Tuning a minibinder against a DUF86 protein

The target is a DUF86 domain-containing protein from Phaeodactylibacter sp., possibly one domain of it: MSARPDDRERFIHIIEAIDRIKRFTGEMDFEAFSKDEVVQFAIIKNFEIIGEAAYHLTDEVREANPQVEWKKIMAFRHILVHDYYKINLEIVWKARKNKIDELRKQIKEILAENQ

The starting design is a 94-residue minibinder: MTDQEKAMALVNAYLEANRKGAKALRKAIIAKGFPALLREADTIFAAYEYQYEIIGDSVKAGDMNEKETKKLLQEVAGKENEKLAGVIEKLKAS

This is the structural model for those sequences.
């Protein structure tokens, strides 16, 4: 079953947010990141955008693509939005390195299959 | 065991404990018929499982030694326990 136009737009939003995370951090290391509140806010906001876009996908699309950690991604956004003062910056930084490239690949594959 | 293997064993212990705790707390909340609290608990467990996985990914990549891994796991788990204490208080009050 093909993705709806709204779902396709949300996939594009996820990819764009990932690409912003990568562009805004450039070649920073964690020490630089931990001292740069502007980049910190920008990165956190883009993780929120990813989770928000995932939340607004149809259940059908999420169920068809269980290889993506939808529930965890949406739940992570919830913590970022609602528990600002409990955010561990080291976790945010590691999520950038460890999670977003695979997610980007997964979303690109979903888009290619649902043209 | 190598340092990396010890670090990964720690991550897996936290993931297992989180999954066991989720199963037990979900069962208790369901028995009380408290669906809003169930959603709150499920969100906490999912968000923190993701964080433990992120730590595990760093261990696999060779980015963390056992000492660093233990410290970060304890910090993350401490924050999770604070949120779960709130859930448990609400459950007891229901």
């Amino acid at each position: 079953m093909s993705a709806r136009p709204d779902d396709r737009e949300r996939f594009i939003h996820i990819i764009e947010a990932i690409d912003r995370i990568k562009r805004f951090t450039g070649e920073m290391d964690f020490e630089a990141f931990s001292k740069d509140e502007v980049v910190q806010f920008a990165i956190i906001k883009n993780f929120e955008i990813i989770g928000e876009a995932a939340y607004h996908l149809t259940d059908e699309v999420r169920e068809a693509n269980p290889q993506v950690e939808w529930k965890k991604i949406m739940a992570f956004r919830h913590i970022l939005v609602h528990d600002y003062y409990k955010i561990n910056l080291e976790i945010v930084w590691k999520a950038r390195k460890n999670k977003i490239d695979e997610l980007r690949k997964q979303i690109k594959e979903i888009l290619a299959e649902n043209q | 065991m190598t340092d990396q293997e010890k670090a990964m064993a720690l991550v897996n212990a936290y993931l297992e404990a989180n999954r066991k705790g989720a199963k037990a707390l979900r069962k208790a909340i369901i028995a009380k018929g408290f669906p809003a609290l169930l959603r709150e608990a499920d969100t906490i467990f999912a968000a923190y499982e993701y964080q433990y996985e992120i730590i595990g990914d760093s261990v696999k990549a060779g980015d963390m030694n056992e000492k660093e891994t233990k410290k970060l796991l304890q910090e993350v788990a401490g924050k999770e326990n604070e949120k779960l204490a709130g859930v448990i208080e609400k459950l007891k009050a229901s």

The site is a largely helical surface where the target's F76, I79 and I91 sit among charged residues such as E69, K72, K86, K94 and K99. The binder meets it with its second and third helices and the loop between them. All structures and outcomes here are computed, so they may differ from what an experiment would find.

Each step mutates the template, meaning the best design so far, and is compared with it. Mutations always refer to the binder.

Should L72V be considered a gain-of-binding variant?

Result: No, it is predicted to lose a great deal of binding. The binder's L72, on helix 3, rests against the target's E90, I91 and K94. With valine, the model cannot place the binder reliably. Valine is also hydrophobic, but is probably too short to fill the same space.

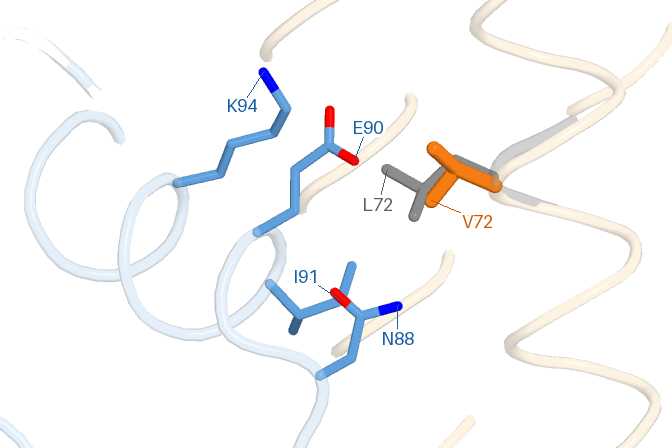
L72V near the target's E90, I91 and K94, with the old side chain in gray, the new one in orange and target residues in blue. In every panel, a dashed line is a polar contact in that particular model; the text goes by what most predictions agree on, which may be fewer bonds.

What happens to affinity when Y50W+D57Y is introduced?

Result: Predicted affinity falls sharply. On helix 2, Y50 lies against the target's E69, K72, F76 and K99, while D57 touches the target's N98 and forms a salt bridge with its K99. The variant has no dependable bound structure. It adds bulk and removes a charge, and this step cannot separate the two.

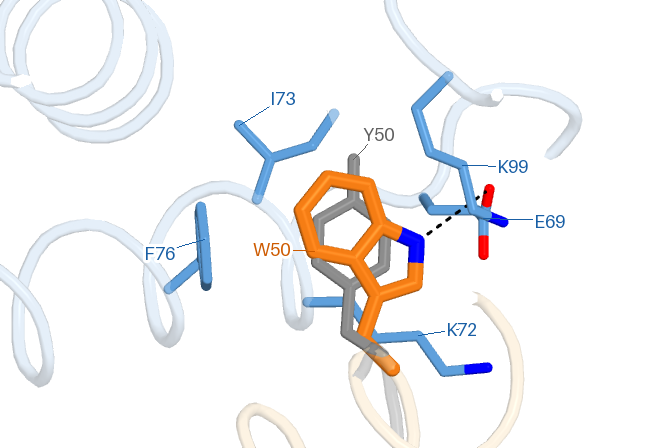
Y50W with the target's E69, K72, I73, F76 and K99.

Does E53D+D57Q strengthen, weaken or preserve binding?

Result: It weakens binding, by the model's estimate. E53, on helix 2, forms salt bridges with the target's K72 and K99, and the shorter aspartate keeps only the one to K72. Q57 hydrogen bonds to the target's K99 and N98 backbone, but carries no charge. That leaves K99 without either acidic partner, a plausible cause of the loss.

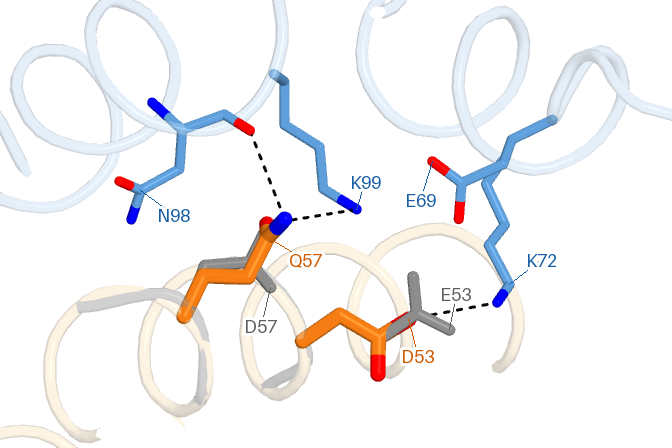
E53D+D57Q with the target's E69, K72, N98 and K99.

After E53F+I55S, does the binder hold the target more or less avidly?

Result: Far less avidly, the prediction suggests, and its position becomes uncertain. Phenylalanine cannot replace the salt bridges of E53, and a small, polar serine is a poor substitute for I55, which leans from helix 2 onto the target's I91. Either could be responsible.

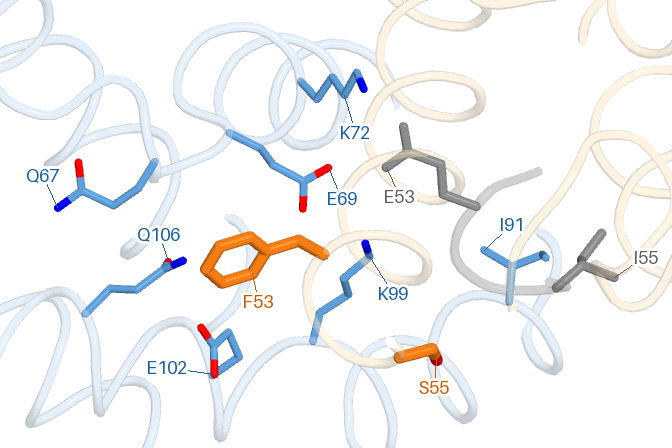
E53F+I55S laid onto the template's pose, with target residues including E69, K72, I91 and K99.

Would A46V+Y50W be considered an affinity-maturing change?

Result: Yes, it improves predicted affinity. On helix 2, A46 touches the target's K71 and K72, and valine also reaches its A75. W50 keeps the tyrosine's neighbors, adds the target's I73 and hydrogen bonds to its E69. Both larger side chains seem to fill the surface better, although the binder's E53 loses its bridge to the target's K99 and some contact with its K72. The pair enters the template.

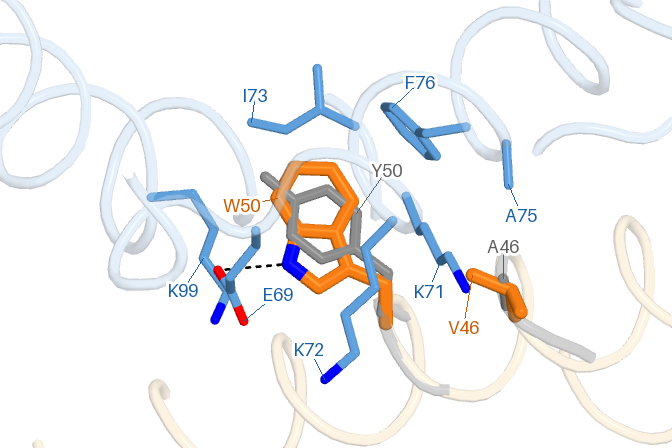
A46V+Y50W with the target's E69, K71, K72, I73, A75, F76 and K99.

Is Q51N+D63N a gain-of-binding variant?

Result: No, the model expects much weaker binding. Q51, on helix 2, touches the target's F76 and I91, but the shorter asparagine reaches only I91. In the binder's loop, D63 gives up a salt bridge to the target's K97, which N63 only grazes. Both losses may matter, and a new contact between the binder's K79 and the target's N88 does not offset them.

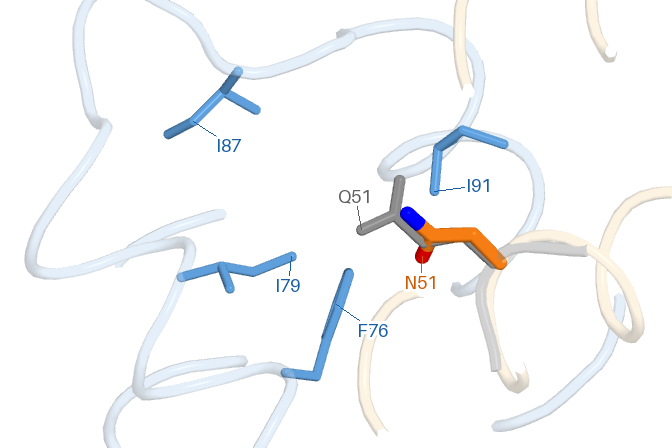
Q51N with the target's F76, I79, I87 and I91.

What does E53W+I54A do to affinity?

Result: Affinity drops steeply in the prediction, with no reliable placement of the binder. I54, on helix 2, nestles against the target's K94, A95 and K99, and alanine would leave much of that space empty. Tryptophan at 53 also removes the salt bridge to the target's K72, so there are two plausible causes.

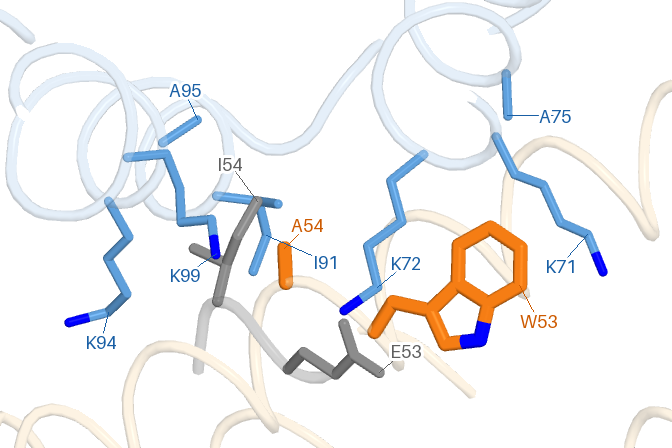
E53W+I54A with target residues including K72, I91, K94, A95 and K99.

What is the best estimate for D57Y alone: stronger, weaker or preserved binding?

Result: Much weaker, by this estimate. Tyrosine lies against the target's N98 and K99, but the aspartate's salt bridge to K99 is gone. Contact with this lysine apparently cannot replace charge pairing. That also makes D57Y the likelier culprit in the earlier Y50W+D57Y step.

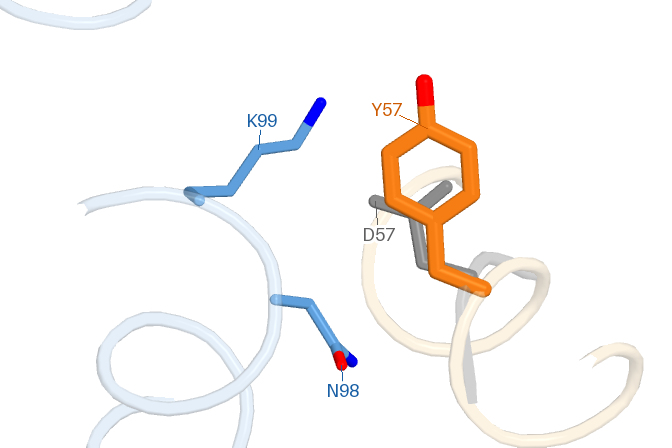
D57Y with the target's N98 and K99.

With E53Q+L72K, is binding more or less avid?

Result: Much less avid, as modelled, and the complex is left unresolved. Glutamine at 53 neutralizes a partner of the target's K72. Lysine at the binder's position 72 would put a positive charge beside the target's hydrophobic I91 and positive K94. Both look unfavorable, though their shares are unknown.

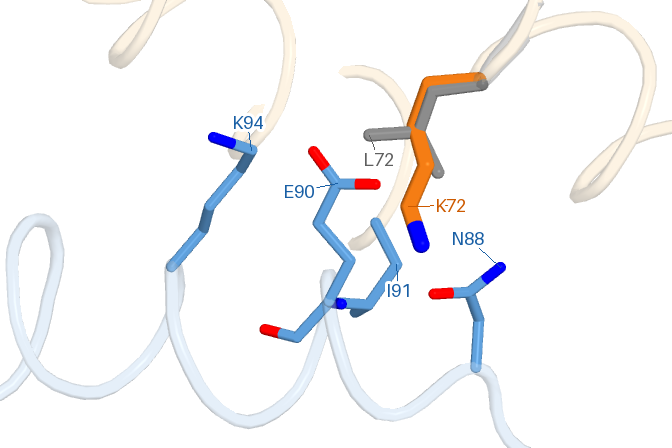
L72K laid onto the template's pose, with the target's N88, E90, I91 and K94.

Does L72Y+K79Q mature affinity?

Result: No, it severely erodes predicted affinity, and no trustworthy complex emerges. Tyrosine may be too bulky for the leucine's place against the target's E90, I91 and K94. The binder's K79, also on helix 3, touches the target's K86 and hydrogen bonds to its backbone. The glutamine's own effect cannot be separated out.

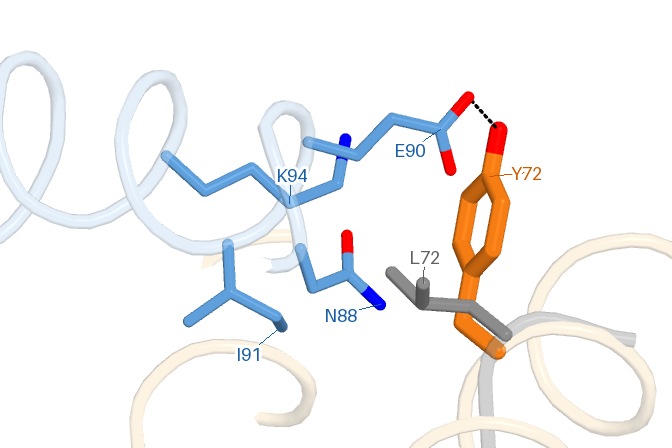
L72Y with the target's N88, E90, I91 and K94.

Should K83L count as a gain-of-binding variant?

Result: Yes, it is predicted to gain binding. The binder's K83, on helix 3, touches the target's I79 and forms a salt bridge with the target's D83. Leucine gives up both and instead rests against the target's D83 and K86, while the binder's E82 also settles against K86. Removing a positive charge near that lysine, and offering its carbon chain a hydrophobic neighbor, may outweigh the lost bridge. K83L joins the template.

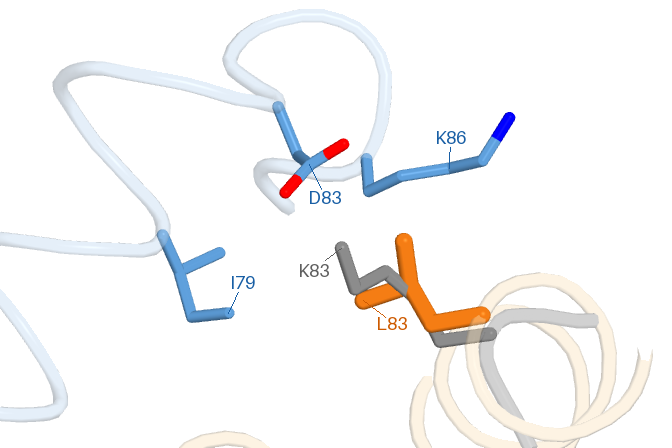
K83L with the target's I79, D83 and K86.

What happens to affinity with E53H+E75T+K79Y?

Result: Computed affinity falls a long way. H53 loses the salt bridge to the target's K72 and only brushes its K72 and K99. On helix 3, T75 loses the glutamate's hydrogen bond to the target's N88. The binder's Y79 adds contact with N88 while keeping K86, but W50 loses packing against the target's E69. The missing polar interactions probably outweigh the extra aromatic contact.

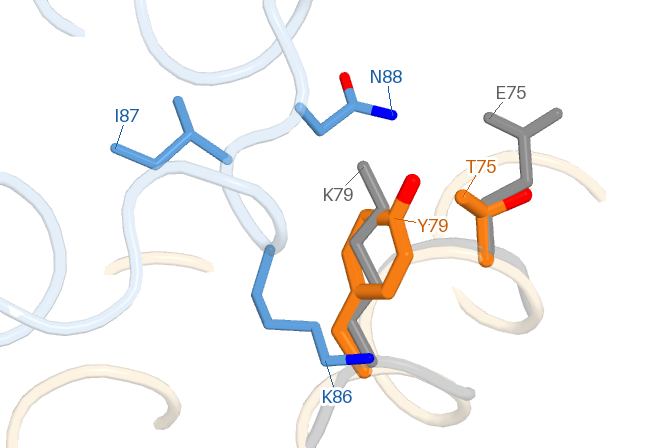
E75T and K79Y with the target's K86, I87 and N88.

Would T43I+Q51M+K79N strengthen, weaken or preserve binding?

Result: It strengthens binding, by this estimate. M51 keeps the glutamine's contacts with the target's F76 and I91 and adds its I79, so a flexible nonpolar chain now faces a nonpolar patch. I43, on helix 2, touches the target's A75 and H78 as threonine did. The binder's N79 stays against the target's K86 and hydrogen bonds to its backbone, without lysine's like charge. No mutation can be credited alone, and all three are carried forward.

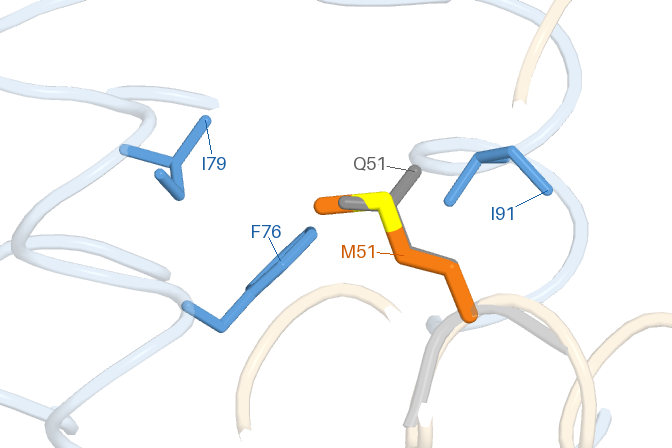
Q51M with the target's F76, I79 and I91.

After V46E+M64Y, does the binder bind more or less avidly?

Result: Far less avidly, according to the model. E46 scarcely reaches the target's K71, K72 and A75, where valine sat snugly. In the loop, Y64 keeps the methionine's contact with the target's K94 and hydrogen bonds to its E90. The binder's E53 and D63 gain salt bridges to the target's K99 and K94, respectively. However, M51 loses the target's I79 and the binder's L72 loses K94, suggesting that close packing matters more here than the new charge pairs.

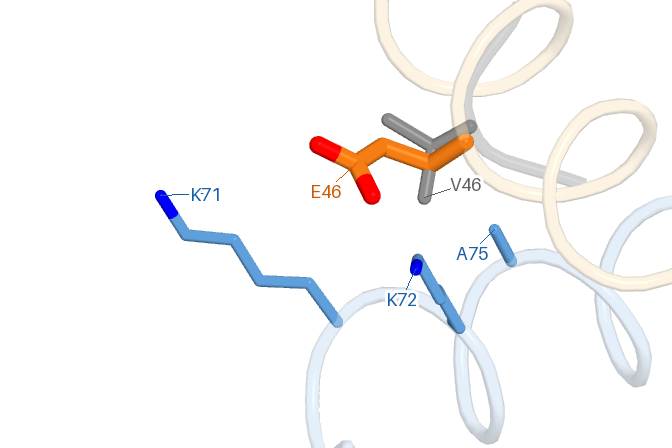
V46E with the target's K71, K72 and A75.

Would V46A+N79K be an affinity-maturing change?

Result: No, it erodes predicted affinity. Both mutations restore starting residues. A46 makes only glancing contact with the target's K71, K72 and A75, and M51 again loses the target's I79. The binder's K79 meets the target's K86 just as asparagine did. The contacts therefore point toward position 46, though the restored charge could also contribute.

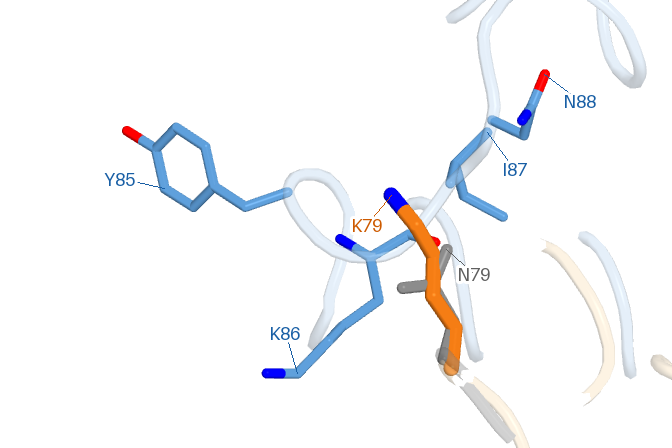
N79K with the target's Y85, K86, I87 and N88.

Can M51R be considered a gain-of-binding variant?

Result: No, a large loss of binding is predicted. Arginine touches the same target residues as methionine, F76, I79 and I91, but placing a charge against them is probably costly. Elsewhere, the binder's Y48 loses the target's I79, and E75 loses its hydrogen bond to the target's N88.

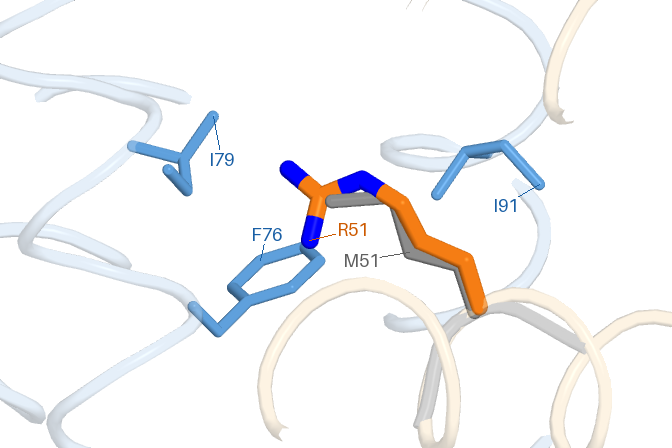
M51R with the target's F76, I79 and I91.

The best design overall carries T43I+A46V+Y50W+Q51M+K79N+K83L. It has a confidently modelled interface and is predicted to bind far better than the start: MTDQEKAMALVNAYLEANRKGAKALRKAIIAKGFPALLREADIIFVAYEWMYEIIGDSVKAGDMNEKETKKLLQEVAGNENELLAGVIEKLKAS

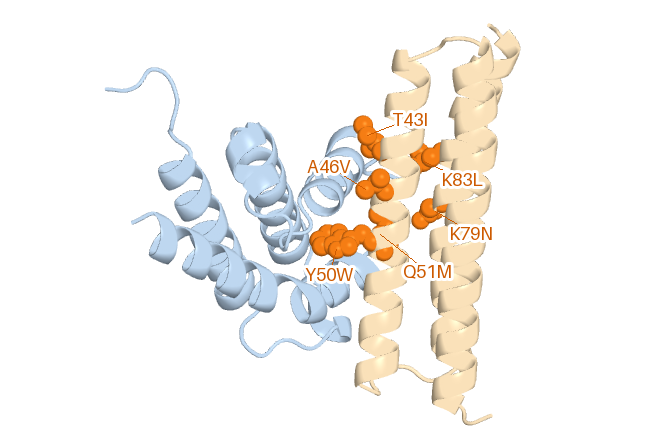
The final complex, with the target in pale blue, the binder in pale orange and side chains that differ from the start as orange spheres.

The predictions favor a well-fitted hydrophobic center along helix 2. That means methionine at binder position 51, facing the target's F76, I79 and I91, with valine at 46 and tryptophan at 50 around the target's K72. I43, I54 and I55 extend this surface, though of these six positions only 51 is ever mutated alone. On helix 3, the model prefers leucine at 72, against the target's I91, and at 83, beside its K86. Asparagine at 79 is compatible with that same edge.

Around the center, the predictions favor acids that reach the target's lysines. The evidence is clearest for the binder's D57, paired with K99. Every variant that replaces E53 also fares worse, but always alongside other mutations.

The changes to avoid, by these predictions, are a positive charge at binder position 51, a shorter side chain at 72 and loss of the acid at 57. Shrinking or charging position 46 also looks unfavorable, on less direct evidence.